# Nanobody side chains against a VOC domain-containing protein

The starting design was a 119-residue nanobody set against a VOC domain-containing protein from Actinomycetota.

Starting nanobody: EVQLVESGGGLVQPGRSLTLSCAASGFTFSEQLMGWYRQAPGKQRELVAAVDGGRTGYADSVKGRFTISRDNAKNSIYLQMNSLRPEDTALYYCAREQPSPGGLLVDRWGQGTQVTVSS

Target, possibly one domain of the full protein: MAGEPSFFEIGVADPERGRAFYGALFGWTFEPGTTEGGGFALNTGGVPGGIHGGDPGATPYLFFRVDDLDAAAAQVRDLGGTVDEPADESGDSDESAARFGRFRLCRDDQGSPFGLHEPPRSG

A model of the two together, with the target as the first chain:
Amino acid sequence: MAGEPSFFEIGVADPERGRAFYGALFGWTFEPGTTEGGGFALNTGGVPGGIHGGDPGATPYLFFRVDDLDAAAAQVRDLGGTVDEPADESGDSDESAARFGRFRLCRDDQGSPFGLHEPPRSG
Amino acid sequence: EVQLVESGGGLVQPGRSLTLSCAASGFTFSEQLMGWYRQAPGKQRELVAAVDGGRTGYADSVKGRFTISRDNAKNSIYLQMNSLRPEDTALYYCAREQPSPGGLLVDRWGQGTQVTVSS
């Protein structure tokens, strides 16, 4: 199925404090994230997520599942939206894509933010 | 092409102030997560301050002394550094940042501006 929420990301100033807060509030469990010292992956028992530092007080990022990220990004542009492209594609590792899938931040044709998520393929 | 150009570094005495500037071009600036990082000799690059929209965050070592700000009309971020200490000596980098799963990726670095605090 496409279009359902499939990942979320929380931006905070300090990811260790974020882990303490959300761990106490919701009982989430945490694993290392994609960057050293940059944050944690979240295990919620449902939709998976992440929390990252260096992004104080951000509105949570919400990502919606697509089967083919490149095709979906092209369609966002065709519909009048925008898609953020990394300045350097070497910023995404094969390890991250295998573990979490691929992501793009977008805006719709009115400028509202959302994300696209192509989940990792089963091995 | 995305470019980030820092300026404002220099040699100053402890207790004095400096303002760093970072001029950005080649992208939609007003929505972008931006930060200042520094790298002291022999140490890893570390986050100093970040701004996301109207919200800011700071490393513990600089809270109360440094202020990050954003001027969307000038496509710039600034770092006001007060009460400078010798341990603030570092090469300071402007960065454009992009969230990743449980992490933060810098997808563009500036060239850096040197700040040296010594008597």

All structures and binding effects here were predicted, and none was measured. Numbering is sequential along each chain, not an antibody scheme, and residues are the nanobody's unless marked as the target's.

In CDR3, P101 sat among target F7, F100 and F103, while the backbone of G102 hydrogen-bonded to target E9, G39 and F40. CDR2 lay along the target loop around P56, and E31 in CDR1 formed a salt bridge with target R107.

## The CDR3 and CDR2 contacts

The first design, P99L in CDR3, came out far behind the start in the prediction. P99 had rested against target H52 and Y61, and with leucine the nanobody could not be placed reliably. Proline may have both fitted those rings and held the loop in shape, and it was retained.

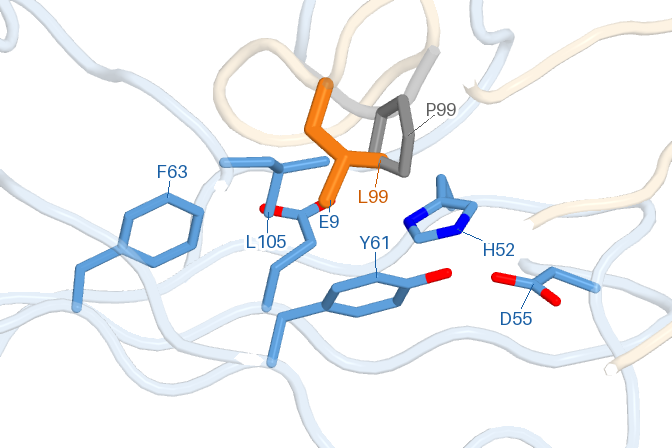
P99L near target H52 and Y61, with the old side chain gray, the new one orange and target residues blue. Here and below, any dashes link polar atoms that lie close in one sampled model; a bond that most other predictions lack is treated as absent in the text.

G57L in CDR2 was predicted to strengthen binding. Glycine had only grazed target P56, whereas leucine lay against target A13, G54, D55 and P56, probably covering surface that had been left open. In CDR3, L104 replaced P99 against target H52, and L105 reached target T35. This became the working design.

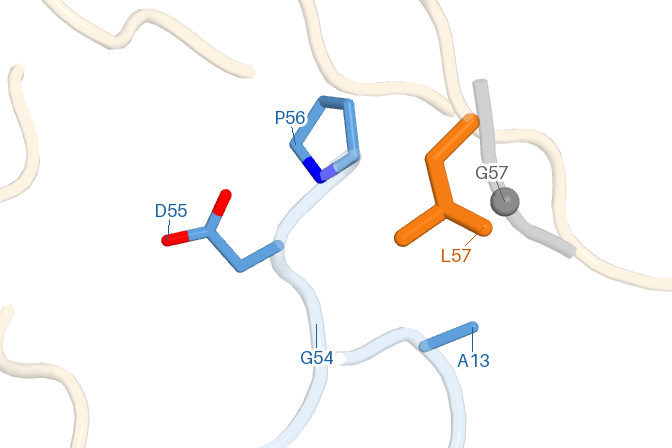
G57L with target A13, G54, D55 and P56.

With R96K/S100T in CDR3, the modelled interface improved. R96 had hydrogen-bonded to the backbone of target E85, while K96 formed a salt bridge with target D84. T100 kept serine's hydrogen bond to target T34. D107 also engaged target P86 and A87, and P99 regained target H52. The charge pair plausibly helped, but neither edit was tried alone. Both were carried forward.

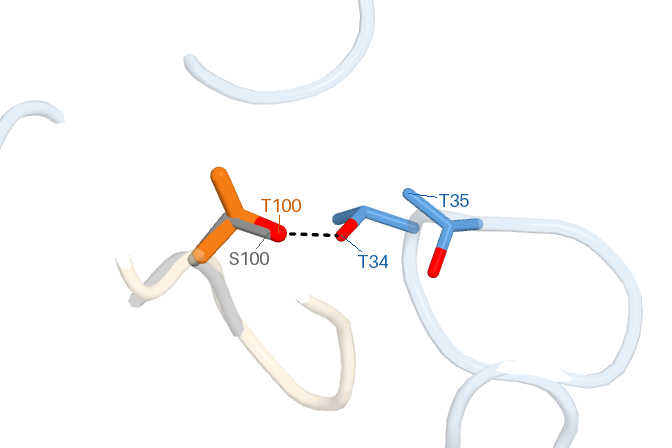
S100T with target T34 and T35.

V51F/P101I, in CDR2 and CDR3 respectively, was expected to hurt greatly. V51 had scarcely reached target P56, while P101 had occupied the target's phenylalanine cluster. The variant had no dependable pose, so contacts could not show which edit was responsible. Neither was kept.

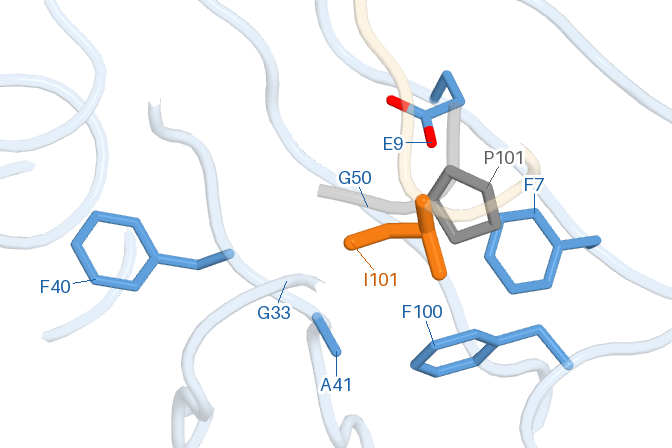
P101I with target F7, E9, F40, A41 and F100.

## The flanks of the interface

The prediction put V51T/D107W far behind the working design. T51 made no lasting contact. In CDR3, tryptophan traded aspartate's hold on target P86 and A87 for one on target D84, E85 and P86, and A50 lost target P56. A bulky ring may have shifted the nanobody, or the polar threonine may have unsettled CDR2. Both edits were dropped.

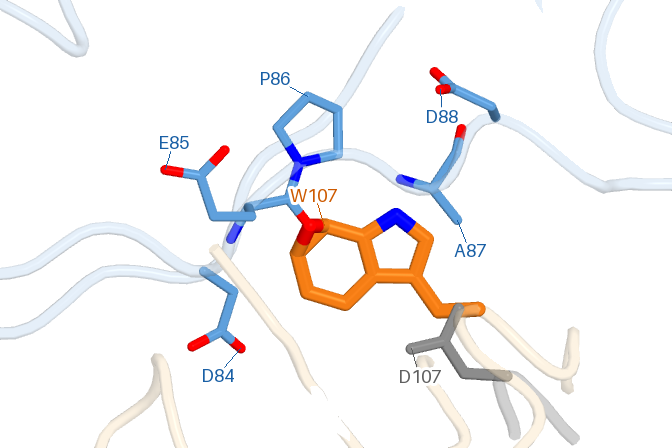
D107W with target D84, E85, P86, A87 and D88.

T28A in CDR1 left predicted binding about the same. Threonine had brushed target T82 and R107, and alanine still brushed the latter, suggesting that this side chain contributed little. The working design kept T28.

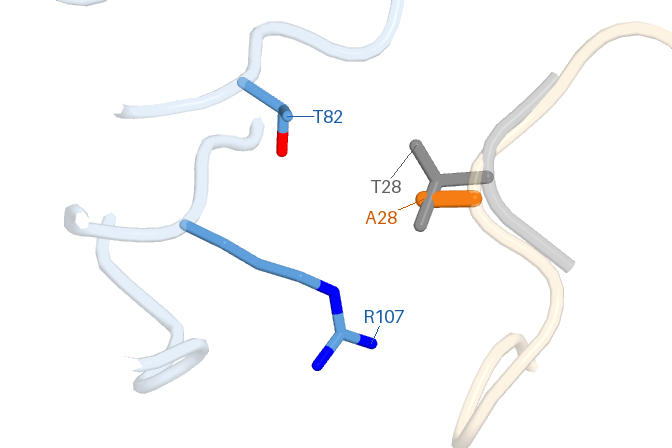
T28A with target T82 and R107.

A50L in CDR2 was predicted to weaken binding. Alanine had sat against target P56, but leucine met target G54 instead, and L57 lost target A13. R55 and R108 gained contacts without making up the difference. The larger side chain may have crowded the patch that L57 covered, and A50 stayed.

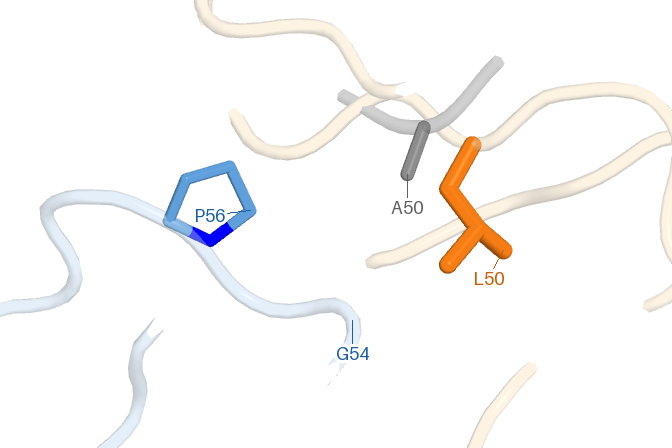
A50L with target G54 and P56.

## The CDR3 tip

With P101I alone, the modelled interface deteriorated sharply. Isoleucine kept proline's partners and added target A41, yet P99 lost target H52 and G102 lost its backbone hydrogen bond to target G39. Hydrophobic contact was apparently not enough, perhaps because proline's ring also set the course of the neighboring backbone. The edit was discarded, having caused a large predicted loss even without V51F.

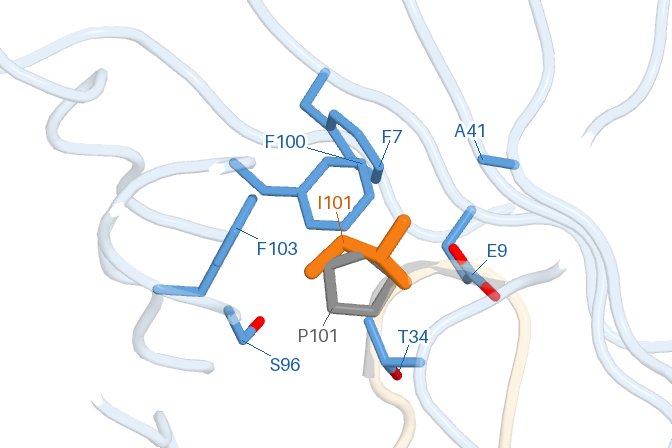
P101I with target F7, T34, A41, F100 and F103.

L104N/R108L came out far behind in the prediction. L104 had leaned on target H52 and hydrogen-bonded through its backbone to target T35, while R108 had hardly met target A87. No trustworthy placement emerged for the variant. Losing the nonpolar contact with histidine is a plausible cause, though the edits were not separated. The working design was unchanged.

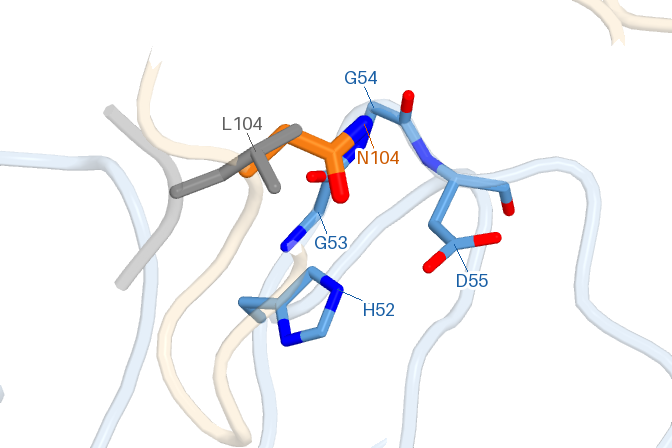
L104N laid onto the earlier design's pose, with target H52, G53, G54 and D55.

P101E was expected to hurt severely. Glutamate stayed among the target's phenylalanines and gained a hydrogen bond to target S96, but it kept only part of proline's contact with target T34 and approached the negatively charged target D92. Burying a charge near a like charge probably added to the cost of losing the ring, and proline remained.

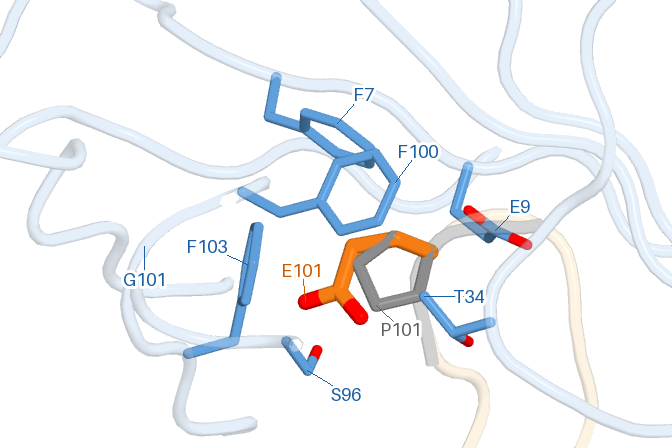
P101E with target F7, T34, S96, F100 and F103.

For G102N/D107N, predicted binding was much weaker. N102 pressed against target G33, F40, A41 and F100 but lacked glycine's backbone pairing with target G39 and F40. N107 only skimmed the target loop that aspartate had held. T100 and P101 each lost hydrogen bonding to target T34, and E31 lost its salt bridge. A side chain at 102 may have pushed the loop out of position, although either edit could have contributed. Neither was adopted.

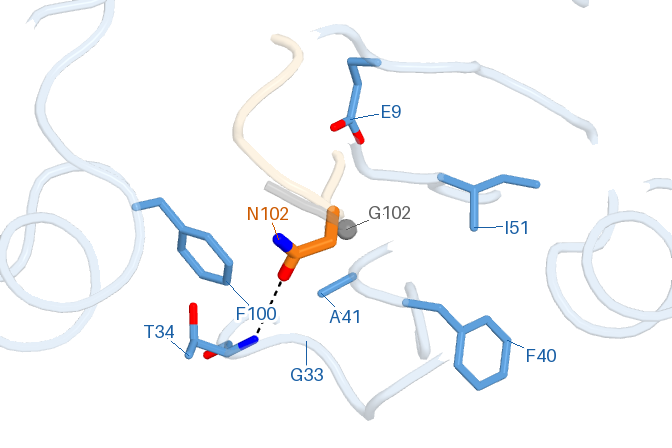
G102N with target E9, G33, F40, A41 and F100.

P101N also fell far behind in the prediction and was set aside. Where proline had nestled in the aromatic cluster, asparagine gave no reliable pose to inspect. A polar amide presumably supplied neither proline's nonpolar surface nor its rigidity.

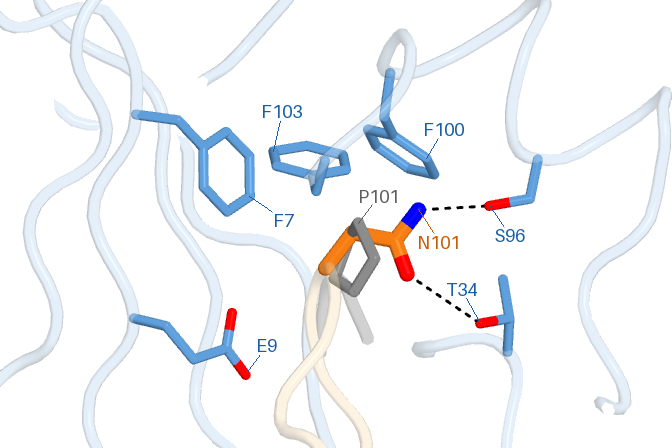
P101N with target F7, T34, F100 and F103.

Under E31L/P101Q, the modelled interface deteriorated greatly. In CDR1, L31 touched target R107 and P113 but could not form glutamate's salt bridge. Q101 kept the aromatic contacts and backbone hydrogen bonds and added a bond to target S96, though it no longer packed against target T34. The result matched the other proline replacements, but the share due to E31L is unknown. Both edits were dropped.

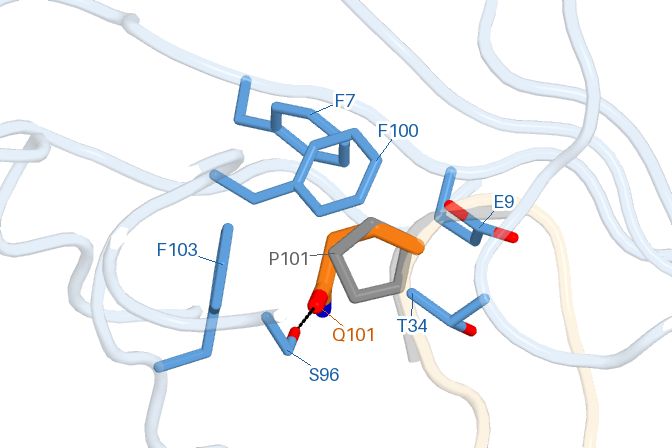
P101Q with target F7, T34, S96, F100 and F103.

## CDR2 and the target loop from G54 to A58

R55G came out ahead in the prediction. Arginine had hydrogen-bonded to the backbone of target G57 and rested on target A58. Glycine made little contact, but D52 took over both interactions, while L33 lost target P56. Removing the long side chain may have let D52 settle against the loop. The edit joined the working design.

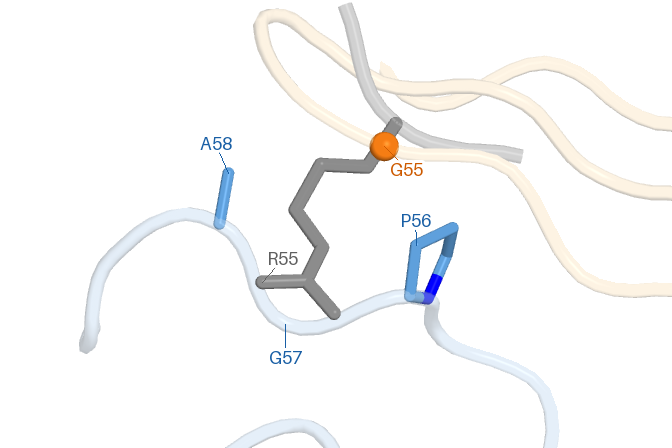
R55G with target P56, G57 and A58.

D52Y was predicted to weaken binding substantially. Tyrosine removed a like-charge pairing with target D55 and lay along target G54, D55 and P56, but it gave up aspartate's hydrogen bonds to the backbone of target G57 and A58. S30, L47 and A50 also lost contacts. The compact aspartate's hydrogen bonds seem to have outweighed its charge penalty, and D52 stayed.

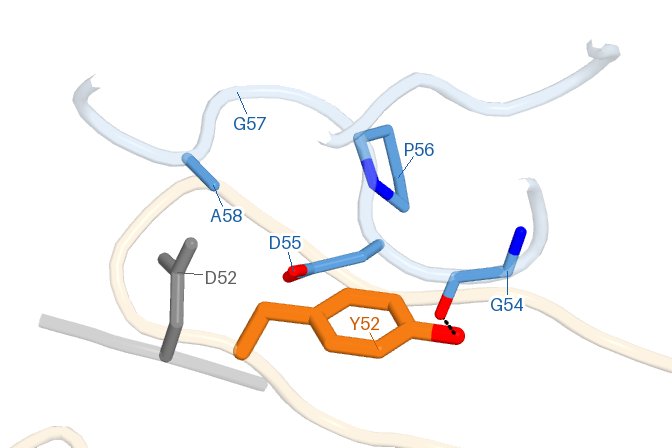
D52Y with target G54, D55, P56, G57 and A58.

## The whole interface

The best design carried R55G/G57L/R96K/S100T. It came out far ahead of the start in the prediction, with a confidently modelled interface.

Final nanobody: EVQLVESGGGLVQPGRSLTLSCAASGFTFSEQLMGWYRQAPGKQRELVAAVDGGGTLYADSVKGRFTISRDNAKNSIYLQMNSLRPEDTALYYCAKEQPTPGGLLVDRWGQGTQVTVSS

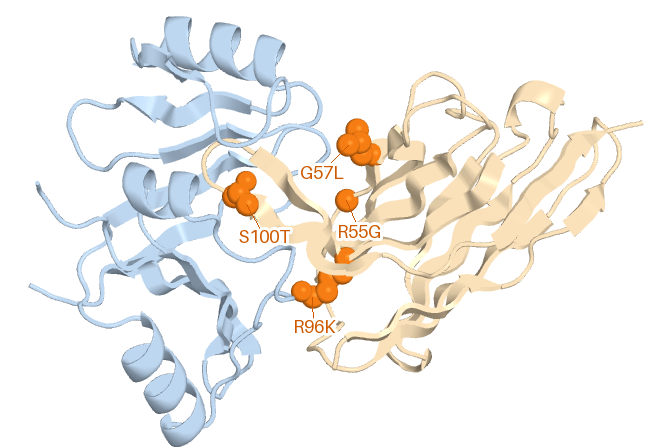
The final complex, with the target pale blue, the nanobody pale orange and side chains that differ from the start as orange spheres.

The predictions favored a CDR3 with P101 among target F7, F100 and F103, and P99 against target H52 and Y61. Every design replacing either proline fared far worse, whether the replacement at 101 was hydrophobic, polar or charged. Less certainly, since the evidence came from paired edits, they favored glycine at 102 for backbone pairing, leucine at 104 against target H52, and aspartate at 107 beside target A87. The best design also offered a hydroxyl at 100 to target T34, and matched K96 and E31 with the opposite charges of target D84 and R107.

Along the target loop around P56, the predictions favored hydrophobic leucine at 57, small residues at 50 and 55, and aspartate at 52 to hydrogen-bond with the backbone. They argued against bulk at 50 or 52, and against new side-chain contacts gained at the expense of the backbone hydrogen bonds at the CDR3 tip.